Side-chain swaps in a minibinder against a DUF2513 protein

The surface covered by the binder consisted of short strands, their neighbouring loops and the edge of a helix, with aromatic and small polar side chains lying among charged ones. It belonged to a DUF2513 domain-containing protein from Enterobacteriaceae. Every structure and binding outcome described here was predicted by computation, and none was measured.

Target sequence: MRINIDYLKGLTGLFLESNQHFLTISELIESGYDITTGEGAFHALLLAEQGYISNLKNETGTPESIGLFVTRSGDFDYTNSKLRLTTDGMEFALSLDKDDVFERLKNLSNEPISVIKDVGVELLKGYAKKKFGLSV

Starting binder sequence: STAVDDLRALLDLIRRLLEPASRAYRAKRRAGGPEEARREAEEADAFFFDLFNRGYDETAAAIAGDPRATERLEDVRFEFYDLLHDRRKAREAQ

Co-folded model of the target and the binder:
Amino acid sequence: MRINIDYLKGLTGLFLESNQHFLTISELIESGYDITTGEGAFHALLLAEQGYISNLKNETGTPESIGLFVTRSGDFDYTNSKLRLTTDGMEFALSLDKDDVFERLKNLSNEPISVIKDVGVELLKGYAKKKFGLSV
Amino acid sequence: STAVDDLRALLDLIRRLLEPASRAYRAKRRAGGPEEARREAEEADAFFFDLFNRGYDETAAAIAGDPRATERLEDVRFEFYDLLHDRRKAREAQ
């Protein structure tokens, strides 16, 4: 399965739109991002592996740290864990939230997620320099 | 193996603690508060999920990759995961 940049934008965007400092897995499911599906788990586990999302104790990297587990039959199940964007996750989410940056990142869907994030952060910095550097 | 026996004892304790939580869930649901009852049951499951996995990680480190202990460890883990799965499915069937 390949990275879907639109999926990542939508999923991380839920955390940006929320008035809470966390989202539960049930809230993600209700918003259309069921991270227990094949596509949902693929993307959520990439975010956890890179340290972009965590639980409220700032633990991440494994399915269990974000409330996911695999039953003996091989199905995904979940506990209703509370999840947050980490500092790195916030940088990634904000890069996807800027339309100009997001459009450029869609061309990188075959790259590792860490490369997509690094390019996104550099593009976001470029936008900030253009907006504020010429005014100063 | 002593480490795996300790984790199994933790699982047995969790089962005993979740039994009154299941009764409380059903009582609150019958009293007309199904959403509050579900939320409380989910919070209990999430608490014990976190507690068990901390115990699992400590146990995995202690057995240092011993194949027989690892097999027994995974059996305990799946017993716990089956418990949580069954509890969630039971709430959904309501």

The 94-residue minibinder met this surface with its second and third helices. Each candidate was made from, and compared with, the best design up to that point, called the baseline.

The first candidate carried F78W, in the third helix, where phenylalanine had rested against target T71 and R72. The prediction marked it as probably a far worse binder. No reliable bound arrangement emerged, perhaps because the larger indole ring did not fit against this strand and loop.

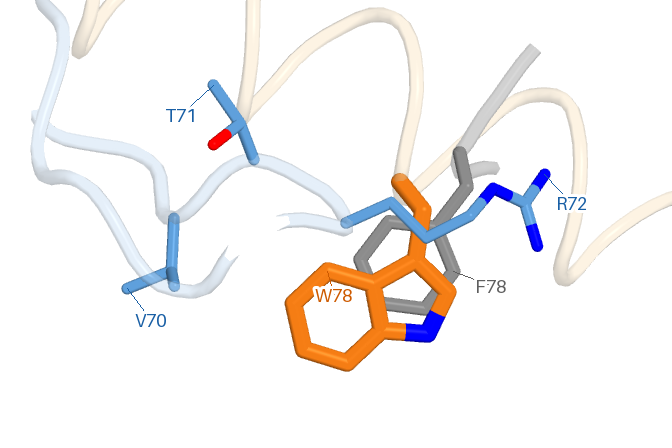
F78W overlaid on the baseline pose beside target V70, T71 and R72, with the old side chain gray, the new one orange and target residues blue. Throughout, dashed lines are the polar contacts of just the one model drawn; the text follows the consensus of the predictions, so the two can differ.

A46E, F48G and N53Q came together in the second helix. A46 had grazed target T79, F48 had made no lasting target contact, and N53 had leaned on target E64. Given these swaps, the model expected diminished binding. Q53 kept its contact and E46 only brushed target T79 to K82. Binder D82 gained a hydrogen bond to the backbone of target R72, while binder E42 stopped packing against target N80. Glycine may have weakened the helix, but no swap was isolated.

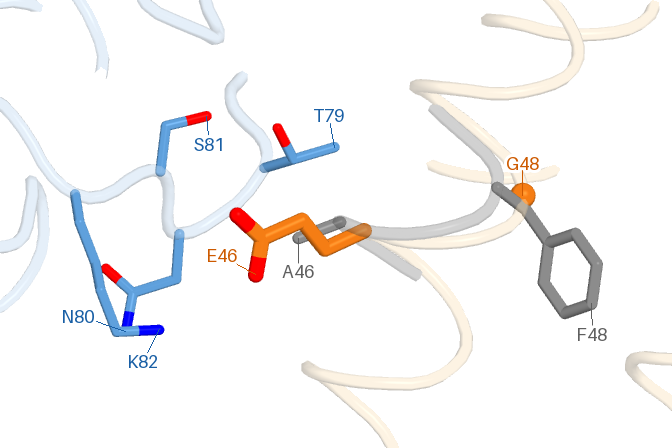
A46E and F48G with target T79, N80, S81 and K82.

D82L replaced a third-helix aspartate that had formed a salt bridge with target R72. Relative to the baseline, it sharply lowered predicted affinity, and the binder could not be placed with confidence. Leucine offers neither charge nor side-chain hydrogen bonds, which probably made it a poor neighbour for the arginine.

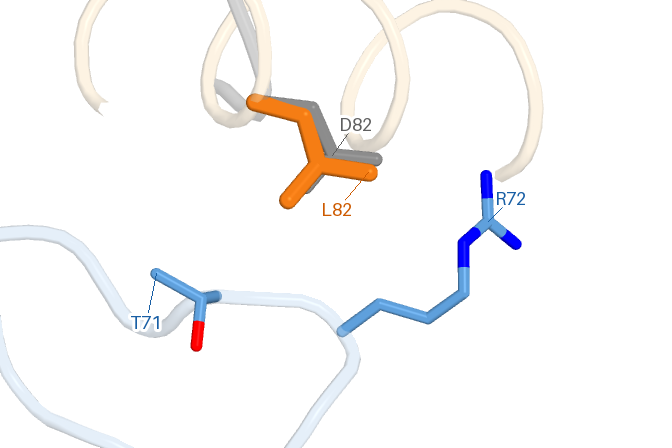
D82L overlaid on the baseline pose, with target T71 and R72.

The next candidate combined E42D, F49L and D50W. E42 had hydrogen-bonded to target N80, F49 had nestled among target E64, G67, F69 and T79, and D50 had paired with target K57 while lying near the like-charged E59. With these modifications, computed affinity fell steeply and no dependable complex remained. Losing an aromatic ring and a salt bridge together could explain this, though their shares were unknown.

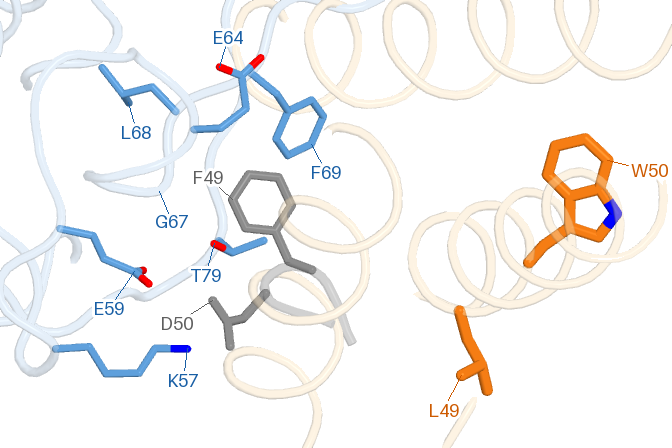
F49L and D50W overlaid on the baseline pose, with target K57, E59, E64, F69 and T79.

F49Y added only a hydroxyl to the ring lying among target E64, G67, F69 and T79. By the model's reckoning, this variant was a weaker binder than the baseline. The tyrosine kept that packing and hydrogen-bonded to the backbone of target E64, and new hydrogen bonds appeared at binder A46 and D82. However, binder N53 lost its packing against target E64, and binder Y81 its hydrogen bond to it. Accommodating the hydroxyl seemed to cost more than the new bonds returned.

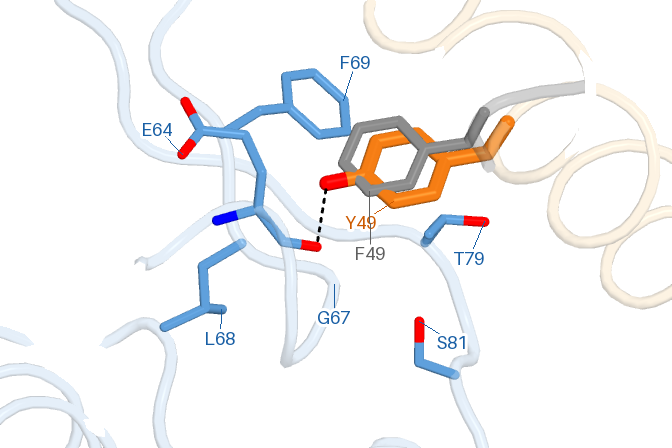
F49Y with target E64, G67, L68, F69, T79 and S81.

D82Y put an aromatic ring in place of the aspartate paired with target R72. Put simply, the binder was predicted to stick far less tightly, and its position became uncertain. As with leucine, a bulkier, uncharged residue appeared ill-suited to this spot beside the arginine.

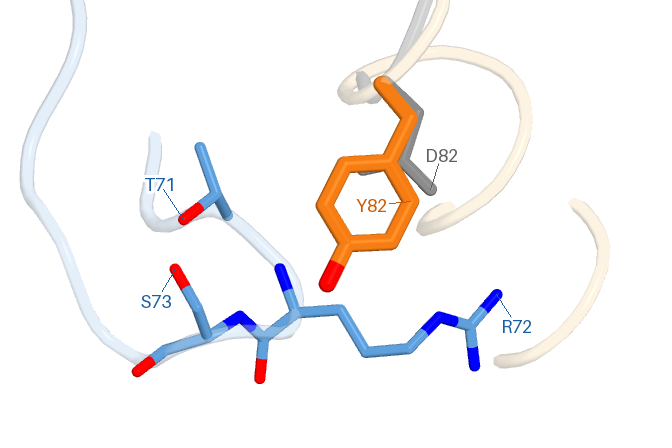
D82Y overlaid on the baseline pose, with target T71, R72 and S73.

P34A, E42D and F78Y were then combined. P34 had no persistent target contact, E42 had bonded to target N80, and F78 had lain against target T71 and R72. The model's verdict was a probably neutral change, and the baseline was retained. D42 still touched target N80 but without the hydrogen bond, and the new tyrosine packed as phenylalanine had. Position 78 thus seemed to have room for a hydroxyl.

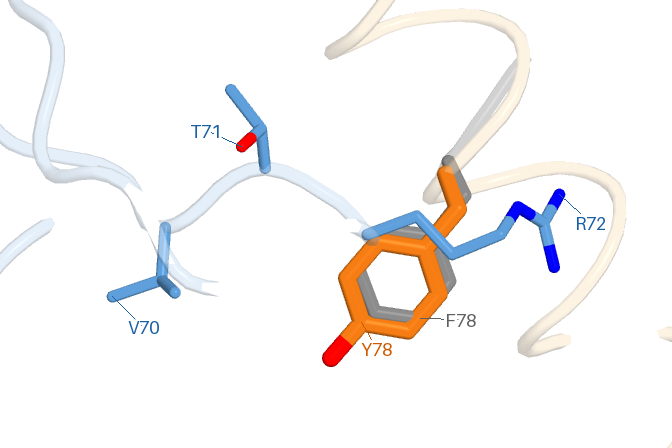
F78Y with target V70, T71 and R72.

Another candidate joined E42S, F78Y and Y81P. Besides altering the partners of target N80, T71 and R72, it replaced a tyrosine that had hydrogen-bonded to target E64 and rested on target F69. Given this combination, binding was expected to be greatly diminished. No trustworthy pose was found. Proline was the likeliest cause, since it removed the ring and lacks the backbone amide hydrogen that a helix needs, though serine may have contributed.

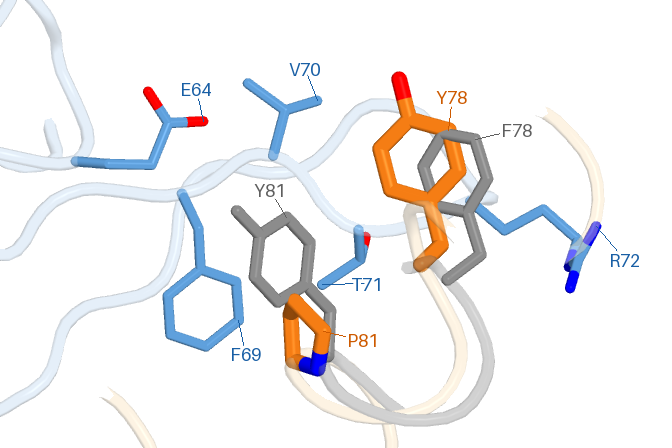
F78Y and Y81P overlaid on the baseline pose, with target E64, F69, V70, T71 and R72.

A46V and E79D altered two marginal residues, A46 having skimmed target T79 and E79 having skimmed target R72. Against the baseline, the pair lowered predicted affinity drastically, leaving no convincing bound structure. The light original contacts did not explain so large an effect.

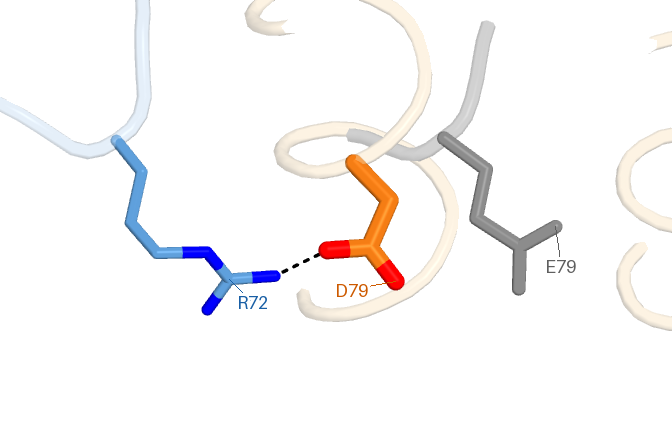
E79D with target R72.

R77D and D82N changed the third-helix residues that had formed salt bridges with target E64 and R72, respectively. Through these swaps, modelled affinity fell a long way, and the binder had no well-defined placement. One swap offered an acid to a glutamate and the other removed a charge beside an arginine, so either could have been responsible.

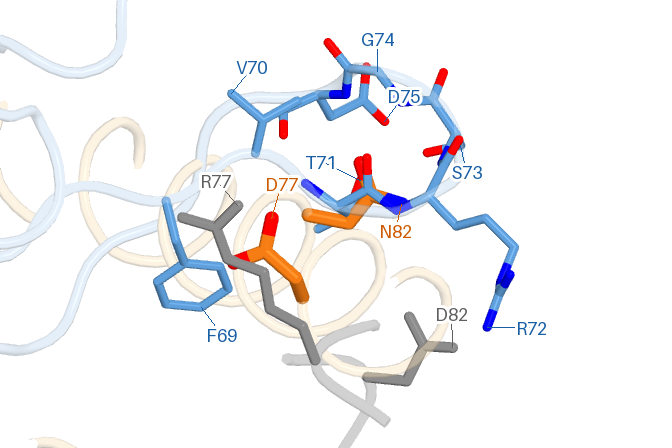
R77D and D82N overlaid on the baseline pose, with target F69 through D75.

L17R was paired with A46V. L17, in the first helix, had made no regular target contact, and A46 had only just reached target T79. The model reckoned this variant a stronger binder, and it became the baseline. R17 also stayed off the target, whereas V46 packed against target T79, N80 and S81. Valine plausibly filled space that alanine had left empty, although an indirect effect of R17 could not be excluded.

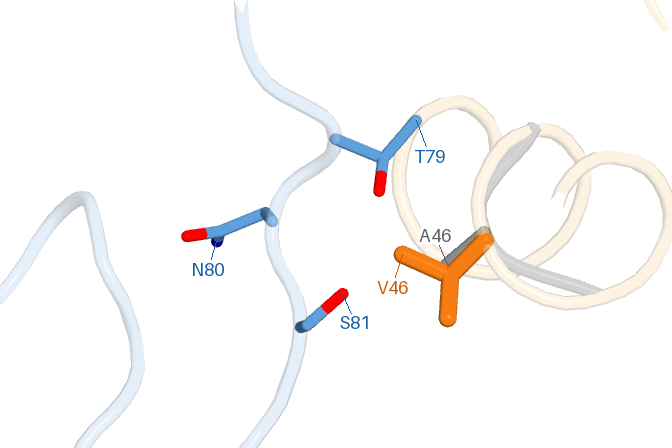
A46V with target T79, N80 and S81.

R77Y exchanged the arginine that had formed a salt bridge with target E64. In simple terms, the binder was predicted to hold the target less tightly. Tyrosine still hydrogen-bonded to the glutamate, but a neutral hydroxyl was apparently an incomplete substitute for a positive charge.

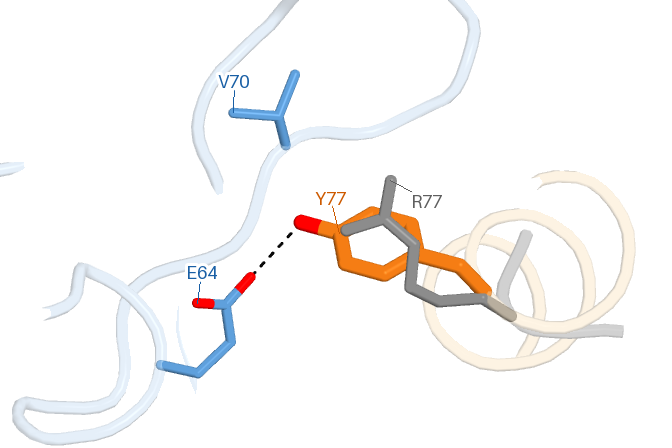
R77Y with target E64 and V70.

E42D, E79D and Y81H followed as a set. E42 had bonded to target N80, E79 had hardly reached target R72, and Y81 had contacted target E64 and F69. The prediction indicated a probably better binder, and all three swaps were carried forward. D42 kept the hydrogen bond to target N80, and D79 formed a salt bridge with target R72. H81 stayed against target F69, trading the bond to E64 for one to the backbone of target V70. These new polar contacts could account for the gain, though no swap was tested alone. The baseline now held both A46V and E79D, which had fared badly as a pair, suggesting that their effect depended on the surrounding sequence.

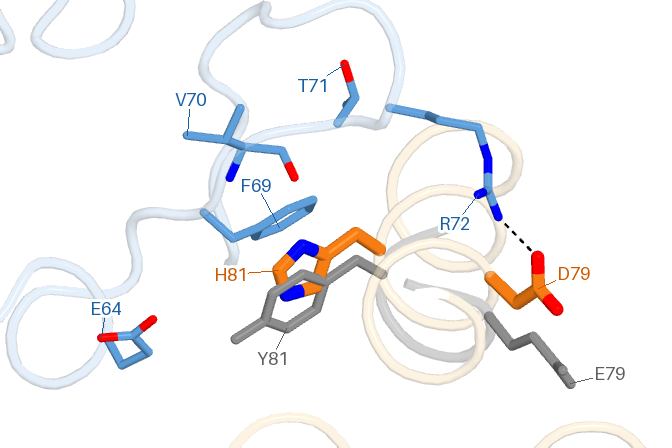
Y81H and E79D with target E64, F69, V70, T71 and R72.

D42Y and F78D replaced the aspartate bonded to target N80 and the ring lying against target T71 and R72. Given both, the model expected much poorer binding and could not settle on a complex. An acid near the arginine might seem attractive, but aspartate probably could not replace the ring's broad surface, and tyrosine may have crowded target N80.

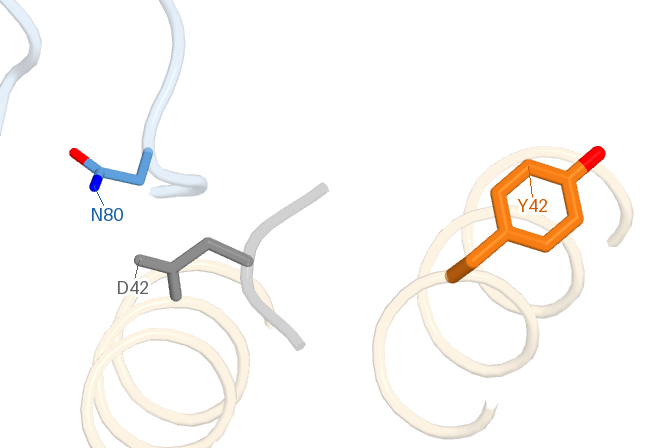
D42Y overlaid on the baseline pose, with target N80.

F78Y was next coupled with R88L. F78 had covered target T71 and R72, while R88 had formed a salt bridge with target D77 and lain against target Y78. Compared with the baseline, these swaps greatly lowered computed affinity. Both new residues kept their packing, but the salt bridge vanished, and binder D50 sat close to the like-charged target E59. Because F78Y had been tolerated in an earlier combination, the lost charge at position 88 was the likelier cause.

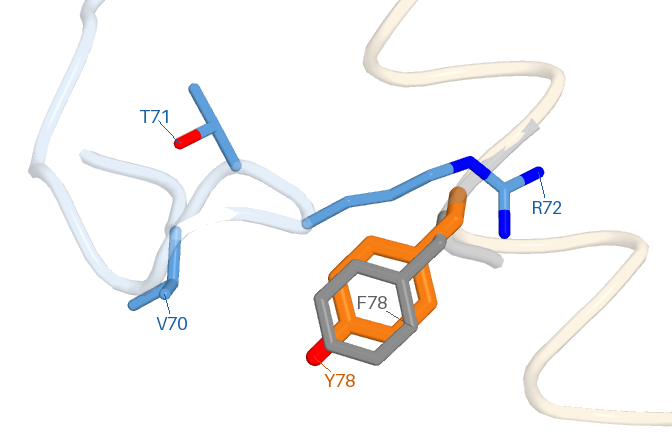
F78Y with target V70, T71 and R72.

H81W and D82Q changed adjacent residues, the histidine having engaged target F69 and V70, and the aspartate target R72. With the binder so modified, predicted affinity dropped sharply and no credible pose resulted. Tryptophan may have been too large against the strand, and glutamine again left position 82 uncharged, but the effects could not be separated.

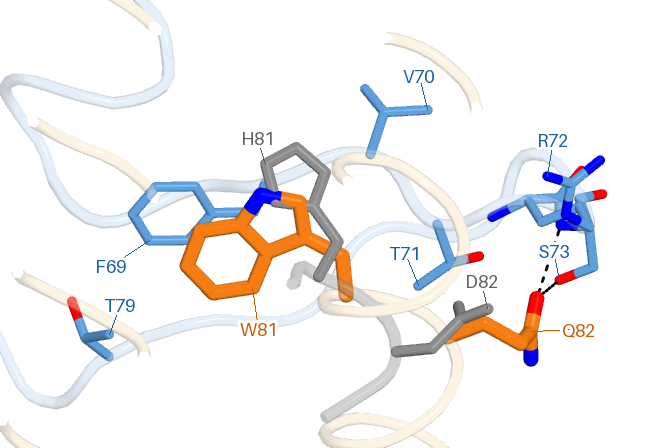
H81W and D82Q with target F69, V70, T71, R72, S73 and T79.

F49R placed a long, charged side chain where the ring had sat among target E64, G67, F69 and T79. By the model's estimate, it was a far weaker binder. The pose shifted, and R49 formed a salt bridge with target D77 and a hydrogen bond to the backbone of target Y78. Binder F78 and H81 gained contacts, but binder D42 lost target N80 and binder V46 lost target T79. The phenyl ring had probably helped to hold the binder in register.

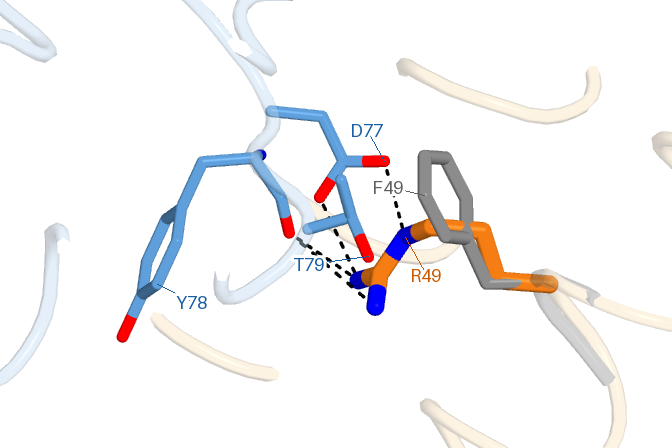
F49R with target D77, Y78 and T79, the old binder overlaid on the new pose.

D82E lengthened by one methylene the aspartate that had paired with target R72. Put simply, the binder was predicted to stick more tightly, and the swap was kept. E82 no longer made the salt bridge, instead lying against target R72 and hydrogen-bonding to its backbone. With binder D79 also available to pair with the arginine, the extra reach may have let position 82 grip the loop while remaining acidic.

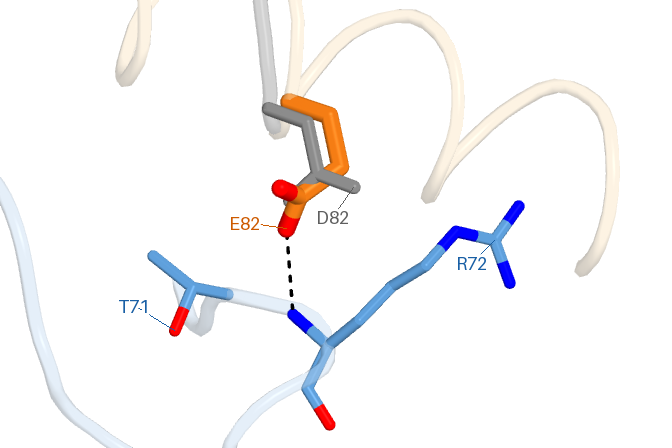
D82E with target T71 and R72.

This candidate was the best overall, carrying L17R, E42D, A46V, E79D, Y81H and D82E. It was predicted to bind far better than the starting design, with a confidently modelled interface.

Final binder sequence: STAVDDLRALLDLIRRRLEPASRAYRAKRRAGGPEEARREADEADVFFFDLFNRGYDETAAAIAGDPRATERLEDVRFDFHELLHDRRKAREAQ

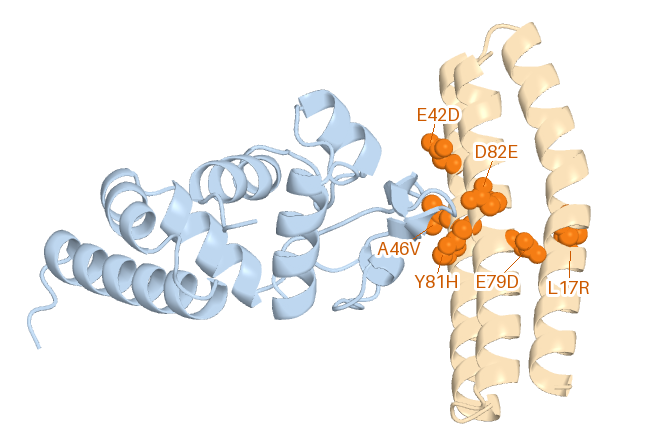
The final complex, with the target pale blue, the binder pale orange and side chains that differ from the start as orange spheres.

Taken together, the predictions favored a binder that laid moderately sized rings over the target's strands and matched the charges around them. They preferred phenylalanine at binder position 49, against target F69 and its neighbours, and phenylalanine or possibly tyrosine at 78, against target T71 and R72. Around target R72 they favored acids, with glutamate at binder 82 and aspartate at 79. Arginines at binder 77 and 88 suited target E64 and D77, and binder D50 remained paired with target K57. On the weaker evidence of combined swaps, they also favored histidine at binder 81 beside target F69 and V70, and valine at 46 with an acid at 42 along the target's T79 and N80 loop.

The predictions disfavored tyrosine or arginine at binder 49, tryptophan at 78, uncharged residues at 82 and loss of either arginine's charge, and probably also proline or tryptophan at 81. A new hydrogen bond or salt bridge was not favored when it came at the expense of contacts already in place.